Designing a minibinder against a Eubacteriales N-acetyltransferase

The surface that the binder covers on this Eubacteriales N-acetyltransferase consists of a helix rich in lysine and arginine, a neighbouring glycine-rich loop, and the end of the chain. All structures and outcomes here are computed, and none comes from experiment.

Target sequence: MILKDDKVLLRAIEEEDAQILMDLINDPEVENAVYGWSYPVSLSAQKKWIANLNNDSTVRYAIEFEKRMVGVAIISSIDMKNRTANMNIKLLKSARGKGIATRVVNLLIQYCFEELNLHCLTANVIERNRGSRKLWEKLGFLQDGVLRDRIYKNGKYHNVIAYSLLKEECYERNW

Starting binder sequence: SREELYENFKKVAKEYGFTNEKYIESLFSAFLLYLEDAEDEDFDEDEIKDVFTEKELKVFKKAKQ

The predicted pose of the binder on its target:
């Protein structure tokens, strides 16, 4: 299902997106739910990955702003028995400061709770990523805990903050 | 104290038209992170614009005083 508002469009990932996806993965400042690679990802590897995507427990969106792909949004670990999923968003640095992240997350929250009928959404953030923490907390996500030393980056280990949002909590806030 | 800070924040937020108390609680949690960032020389102003509306930022600046 394509998701959109007046400024952003969430659509299927296409082969032409491979360059932007490669740029996101190779950027050491972009948060990644996986470790990031110790070495660069080639364009051909990225195109092969796109060709082999499956949606078994994961929904992936290309984020468009002003008719250009600017990032990726992922709903992962979708568990229909327990009605839970994890959310992740990554934007190119050039797309920052335009309110895109907030718009994308609001679209995903609505989709997850209303169309997928999920109960709980989770998001994991490197502790020092204060921008992402402010985003999740403003949107009503509560801290479930601190996952110690989950991310090795720039020569040291970092904690991860585990956030969650329940469906009924979202409706109580009325944004 | 945190409780005193929250009560002042809630008062300011209501002055700016926020009425939902659960939303104000969530906004307060983000405000505490904003206060930590105000002390950091590496603070990225574009990051704030991705998260908060202009009205919310006015609340933050008023409540910080």
């Amino acid at each position: 299902m394509i998701l959109k508002d007046d400024k952003v469009l969430l659509r299927a990932i296409e082969e032409e997106d491979a360059q932007i996806l490669m740029d996101l993965i190779n950027d050491p400042e972009v948060e990644n739910a996986v470790y990031g690679w110790s070495y660069p990802v080639s364009l051909s590897a990225q195109k092969k990955w796109i060709a082999n995507l499956n949606n078994d427990s994961t929904v992936r969106y290309a984020i468009e702003f002003e008719k250009r792909m600017v990032g990726v949004a992922i709903i992962s670990s979708i568990d229909m028995k327990n009605r839970t999923a994890n959310m992740n968003i990554k934007l190119l640095k050039s797309a920052r400061g335009k309110g895109i992240a907030t718009r994308v997350v609001n679209l995903l929250i609505q989709y997850c709770f209303e169309e997928l009928n999920l109960h709980c959404l989770t998001a994991n953030v490197i502790e020092r990523n204060r921008g992402s923490r402010k985003l999740w907390e403003k949107l009503g996500f509560l801290q479930d805990g601190v996952l110690r030393d989950r991310i090795y980056k720039n020569g040291k280990y970092h904690n991860v903050i585990a956030y969650s949002l329940l469906k009924e909590e979202c409706y109580e806030r009325n944004w | 104290s945190r409780e005193e800070l929250y009560e002042n924040f809630k008062k300011v937020a209501k002055e700016y038209g926020f009425t939902n108390e659960k939303y104000i609680e969530s906004l307060f949690s983000a405000f505490l992170l904003y206060l930590e960032d105000a002390e950091d020389e590496d603070f990225d102003e574009d990051e704030i614009k991705d998260v908060f509306t202009e009205k919310e930022l006015k609340v933050f600046k008023k409540a910080k005083q």

The binder has 65 residues, so every residue numbered higher belongs to the target. Each trial alters the working design, the best so far, and replacements carry forward only when they improve on it.

Trial 1 makes L33→Q and D44→E. L33 lies against the target's R133, K134 and E137, while D44 has no lasting contact. The predicted grip loosens greatly, and no reliable pose emerges. Glutamine probably suits the carbon stems of those charged side chains less well than leucine.

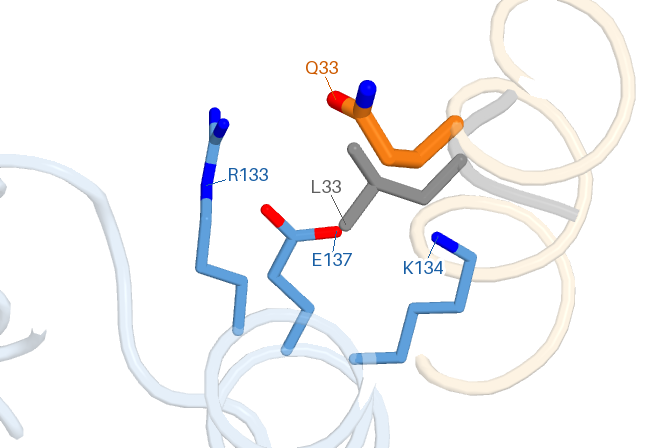
L33→Q beside R133, K134 and E137, with the old side chain gray, the new one orange and target residues blue. Throughout, dashed lines are the polar contacts of just the one model drawn; the text counts only contacts that most of the models share.

Trial 2 makes A30→G and D46→K. A30, in helix 2, rests on K138, and D46 holds no steady contact. Predicted binding is much lower, with the binder's placement uncertain. Glycine may weaken the helix and its packing, and lysine adds positive charge near a basic surface.

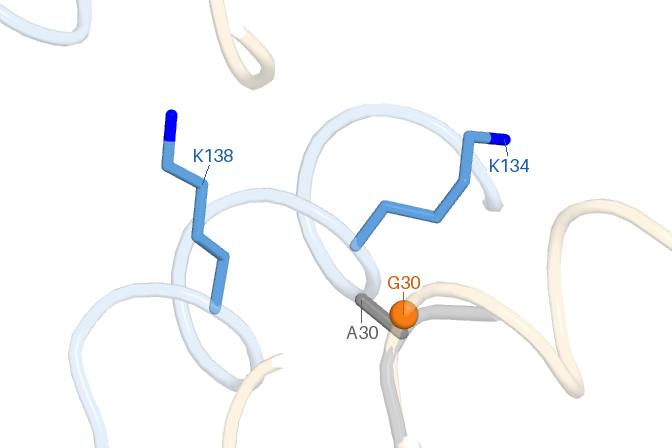
A30→G near K134 and K138, overlaid on the earlier pose.

Trial 3 makes E47→D and V51→E in helix 3. E47 grazes R130 and G131, while V51 packs against K134 and L135 and hydrogen-bonds to K138 through its backbone. The variant is expected to be a poorer binder than the working design. Its pose is unresolved, plausibly because a charge is costly in valine's nonpolar seat.

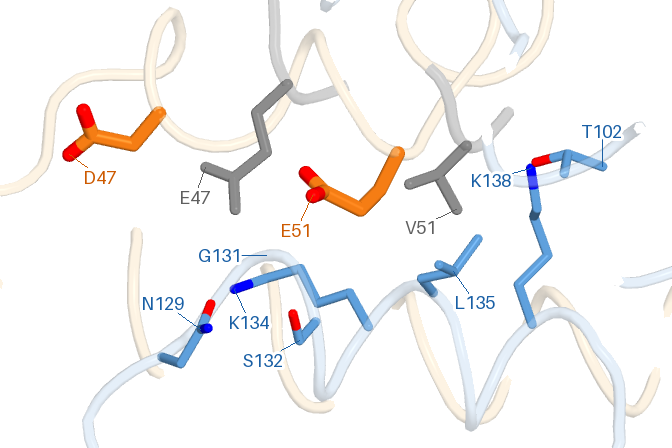
V51→E and E47→D with G131, K134, L135 and K138.

Trial 4 makes Y23→E and A30→N, where the old residues touch W175 and K138 respectively. Computed binding is far worse than the working design's, with no dependable pose. Losing the aromatic ring may matter, as may crowding at position 30.

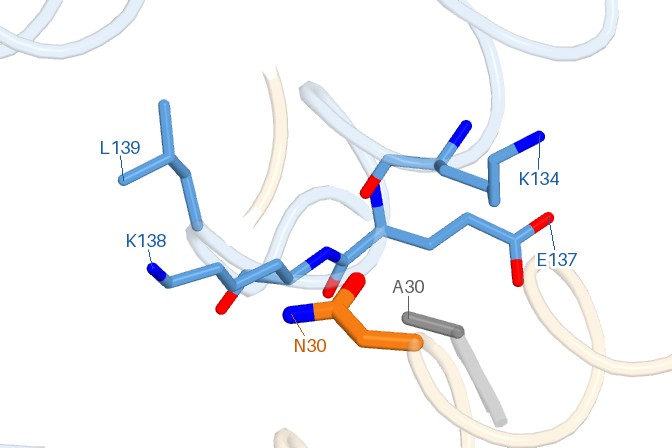
A30→N near K134, E137, K138 and L139, overlaid on the earlier pose.

Trial 5 makes Y23→F and F43→Y. Y23 leans on W175, and F43 brushes K134. The modelled grip tightens, and both replacements carry forward. F23 now meets R173, Y43 has no lasting contact, and packing appears between D37 and K134 and between D46 and G97. Either change may let the binder settle more closely.

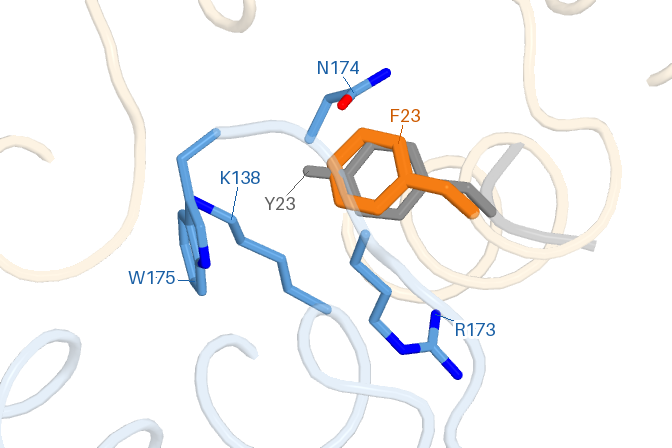
Y23→F among K138, R173, N174 and W175.

Trial 6 makes N20→D, F23→Y, K49→Y and K55→E. N20 hydrogen-bonds to the E172 backbone, F23 touches R173, K49 touches G97, and K55 has no steady partner. Predicted binding is much lower. D20 bonds to the N174 backbone, Y23 returns to W175, and Y49 stays on G97. K22 gains a salt bridge to E172, but the recently added D37 and D46 packing disappears, which may contribute.

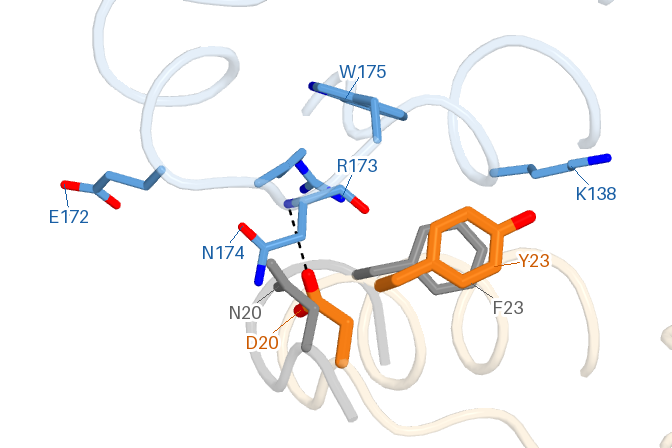
N20→D and F23→Y beside target residues E172 to W175.

Trial 7 makes E36→R, D37→F, D46→L and F52→L. E36 grazes R130, D37 forms salt bridges with R130 and K134, D46 touches G97, and F52 lies against K134 and K138. A far poorer binder is predicted, with no clear placement. Removing acids and adding arginine probably spoils the charge match.

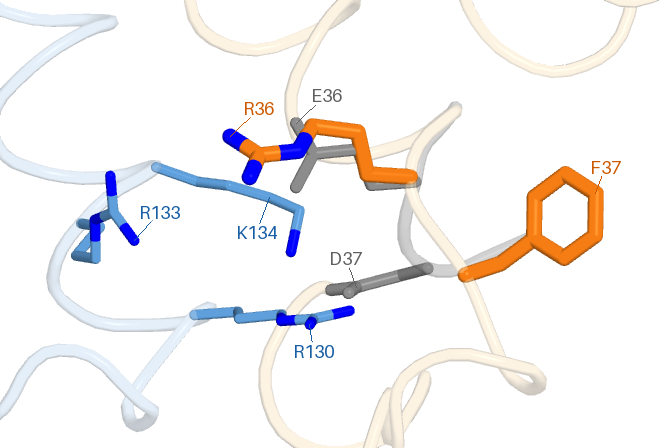
D37→F and E36→R with R130, R133 and K134.

Trial 8 makes A30→L and E36→D, altering the contact with K138 and a faint one with R130. Modelled binding is far worse, and the pose is uncertain. Leucine may be too bulky here, although the shortened acid could also contribute.

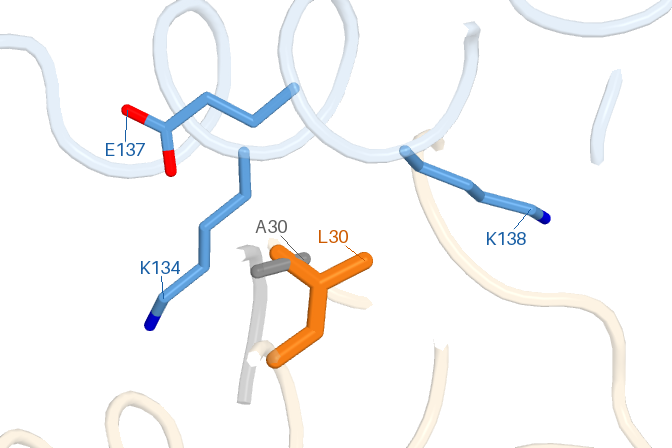
A30→L beside K134, E137 and K138.

Trial 9 makes I48→D and F60→L. I48 rests on K134, while F60 has no regular target contact. The predicted grip tightens, and both replacements join the working design. D48 forms a salt bridge with K134, a plausible source of the gain, while L60 remains unengaged. A30 now packs against K134, and L33 and E36 against R130, though the D37 and D46 packing from trial 5 fades.

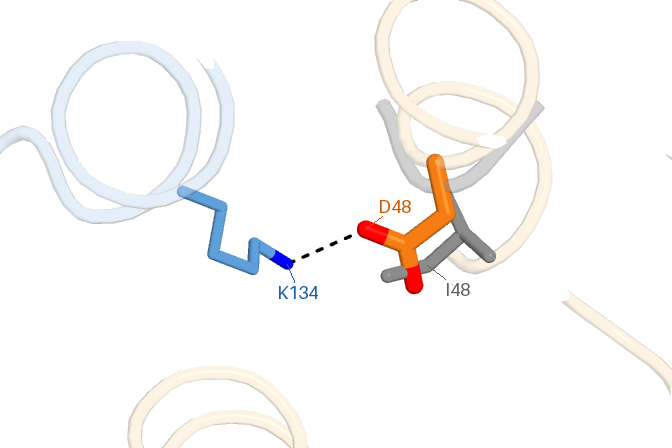
I48→D beside the target's K134.

Trial 10 makes N20→E and D50→I. N20 bonds to the E172 backbone and touches R173. D50 nestles against R96 and G97, hydrogen-bonds to the G97 and K98 backbone, and reaches T102 with its own backbone. Computed binding is much lower, without a trustworthy pose. Aspartate can accept hydrogen bonds from a loop's backbone amides, and isoleucine's side chain cannot, which probably matters.

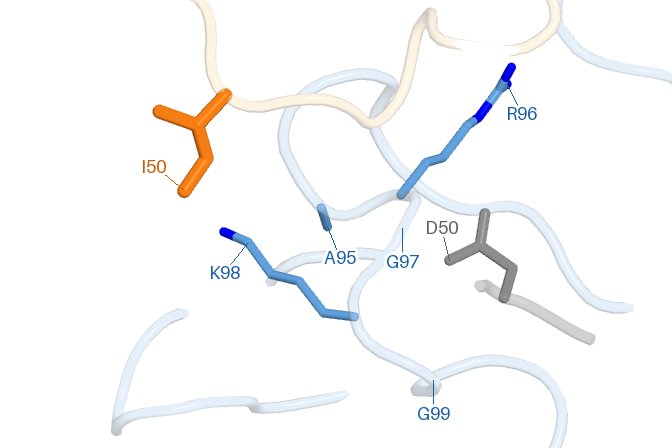
D50→I at target residues A95 to G99, overlaid on the earlier pose.

Trial 11 makes S26→Q, L27→G, L33→M and K49→G. S26 and L27 touch K138, L33 spans the target helix from R130 to E137, and K49 touches G97 and shares a backbone hydrogen bond with G99. The variant is expected to bind far more poorly. No pose is convincing, perhaps because glycines destabilize both contacting helices.

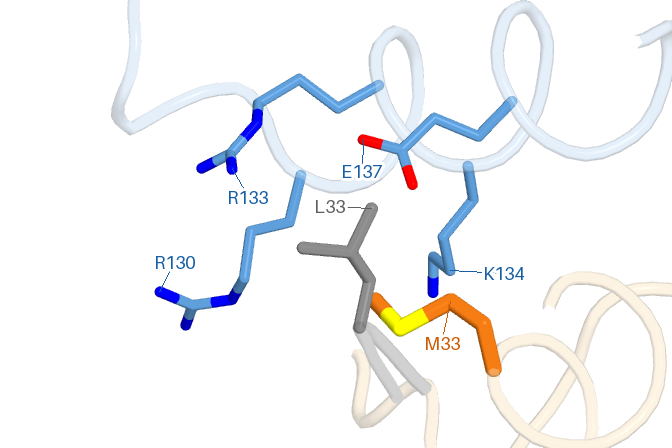
L33→M among R130, R133, K134 and E137, overlaid on the earlier pose.

Trial 12 makes K49→E, D50→E, V51→H and F52→V. K49 and D50 hold the glycine-rich loop, while V51 and F52 press on K134 and K138. Predicted binding is far worse, with placement unresolved. Glutamate may be too long for aspartate's site, and histidine and valine may fit the neighbouring packing poorly.

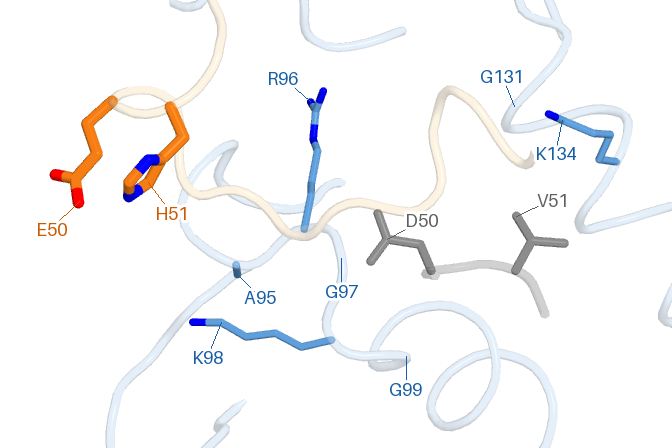
D50→E and V51→H near G97, K98, G131 and K134, overlaid on the earlier pose.

Trial 13 makes A30→E and Y34→Q. A30 sits against K134 and K138, and Y34 skims K134. The computed grip loosens sharply, leaving no reliable pose. An acid between lysines looks attractive, but space may count for more than charge here.

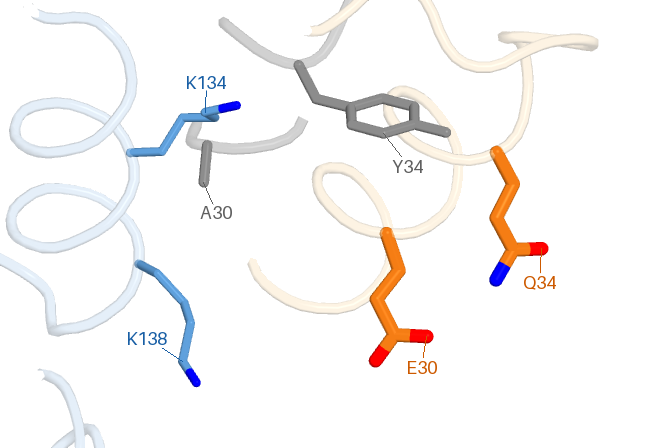
A30→E and Y34→Q with K134 and K138, overlaid on the earlier pose.

Trial 14 makes K22→Q and F23→E. K22 lies against E172 and R173, while F23 by now only brushes K138 and R173. Predicted binding is lower. Q22 keeps only R173, which E23 scarcely reaches, so reduced packing near the target's tail may be responsible.

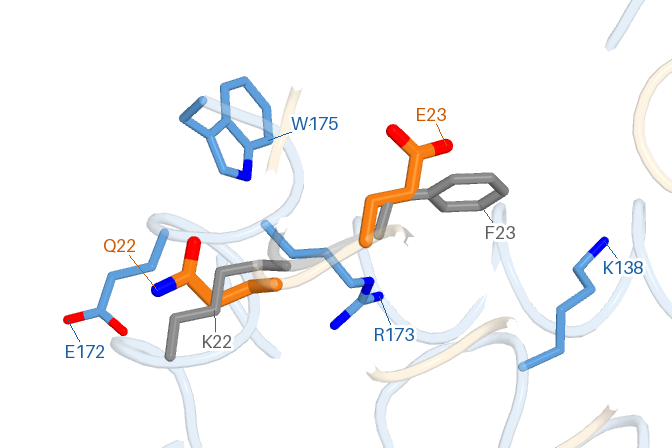
K22→Q and F23→E with K138, E172, R173 and W175.

Trial 15 makes L27→R and D46→Q. L27 touches K138, and D46 grazes G97, as any close look at helix 3 in the working design shows. A far poorer binder is predicted. R27 bonds to the K138 backbone and meets W175, and S29 bonds to E137, but K22 loses its packing against R173, S26 against K138, and A30 against K134. Arginine may gain its contacts by displacing helix 2.

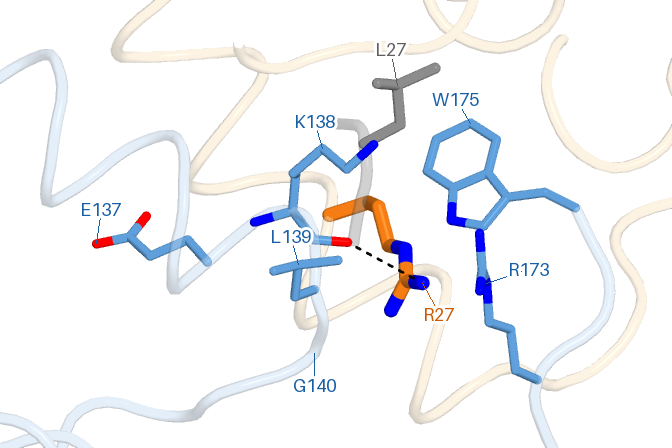
L27→R near E137, K138, R173 and W175.

Trial 16 makes S26→E and D40→E. S26 rests on K138, and D40 pairs with R130. Modelled binding is far worse. E40 keeps its salt bridge, and E26 touches G140 and pairs with R173, but K22 slips off R173 and L33 off R130. The added bridge apparently cannot repay the disturbed fit.

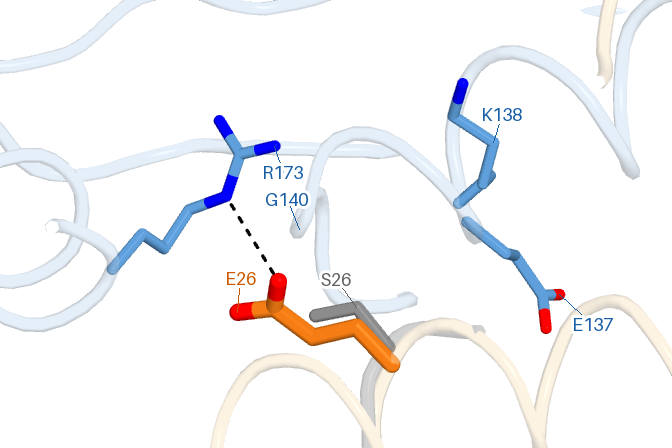
S26→E with E137, K138, G140 and R173.

Trial 17 makes L33→I and E41→D. L33 contacts R130, R133, K134 and E137, while E41 has no steady partner. The predicted grip neither tightens nor loosens, so the working design stands. I33 keeps the same neighbours, suggesting that either branched hydrophobe serves, although E36 loses its packing against R130.

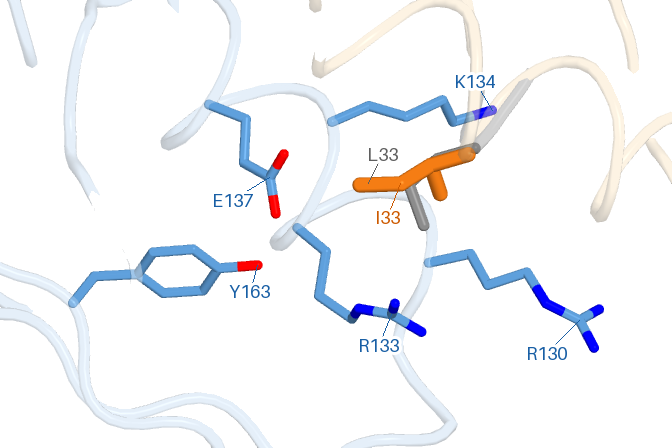
L33→I among R130, R133, K134, E137 and Y163.

Trial 18 makes S26→K and Y34→E. S26 touches K138, and Y34 lightly meets K134. Computed binding is much lower, and no dependable pose is found. Lysine may be both crowded and repelled beside K138 and R173.

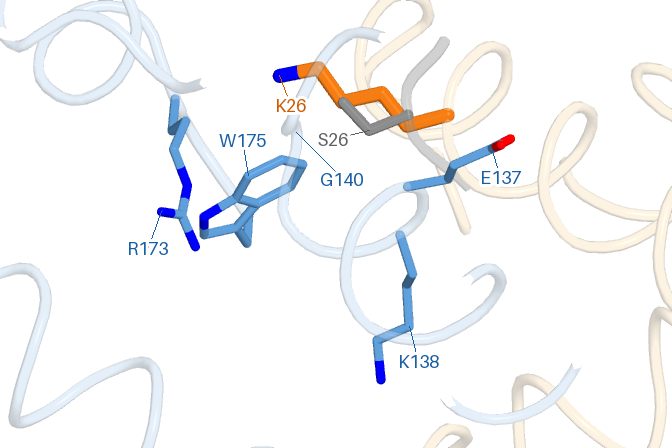
S26→K near K138, G140, R173 and W175.

Trial 19 makes N8→Y, L33→I, A38→V and D40→S. N8 and A38 lack lasting contacts, L33 lies on the target helix, and D40 pairs with R130. The variant is predicted to be a better binder, and all four replacements are kept. Y8 and V38 remain unengaged, I33 preserves the packing, and S40 hydrogen-bonds to R130. New salt bridges join E36 to R133 and D42 to R130. This rearrangement may explain the gain, though no single replacement can be credited.

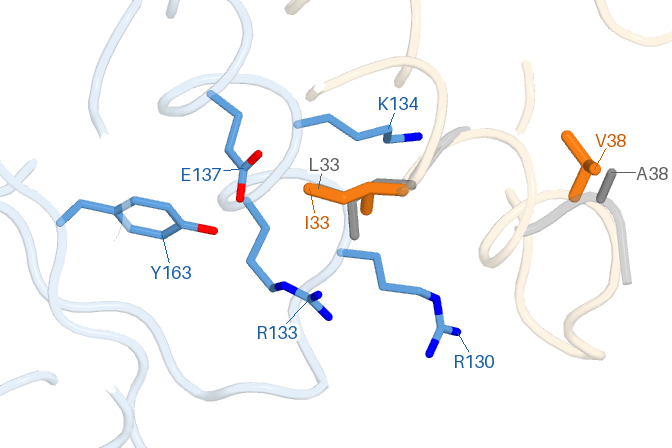
L33→I and A38→V with R130, R133, K134, E137 and Y163.

This design is the best overall and is predicted to bind far better than the start. It carries N8→Y, Y23→F, L33→I, A38→V, D40→S, F43→Y, I48→D and F60→L.

Final binder sequence: SREELYEYFKKVAKEYGFTNEKFIESLFSAFLIYLEDVESEDYDEDEDKDVFTEKELKVLKKAKQ

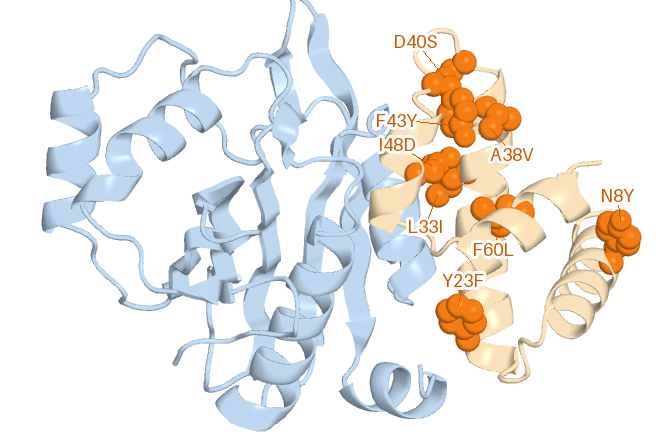
The final complex, with the target pale blue, the binder pale orange and side chains that differ from the start as orange spheres.

Because replacements always come in groups, the lesson for each position is an inference. The predictions favor a binder that covers the stems of the target's charged residues with nonpolar side chains: leucine at 27, alanine at 30, leucine or isoleucine at 33, valine at 51 and phenylalanine at 52. Around this patch, they favor acids at 36, 37, 42, 48 and 56 to meet the charged tips of R130, R133, K134 and K138. Aspartate at 50 suits the glycine-rich loop, while a small serine at 26 and phenylalanine at 23 suit the region near the target's tail. The predictions argue against glycine in the contacting helices, larger residues at 26 or 30, polar or charged groups in the nonpolar patch, and new polar contacts bought at the expense of close packing along helix 2.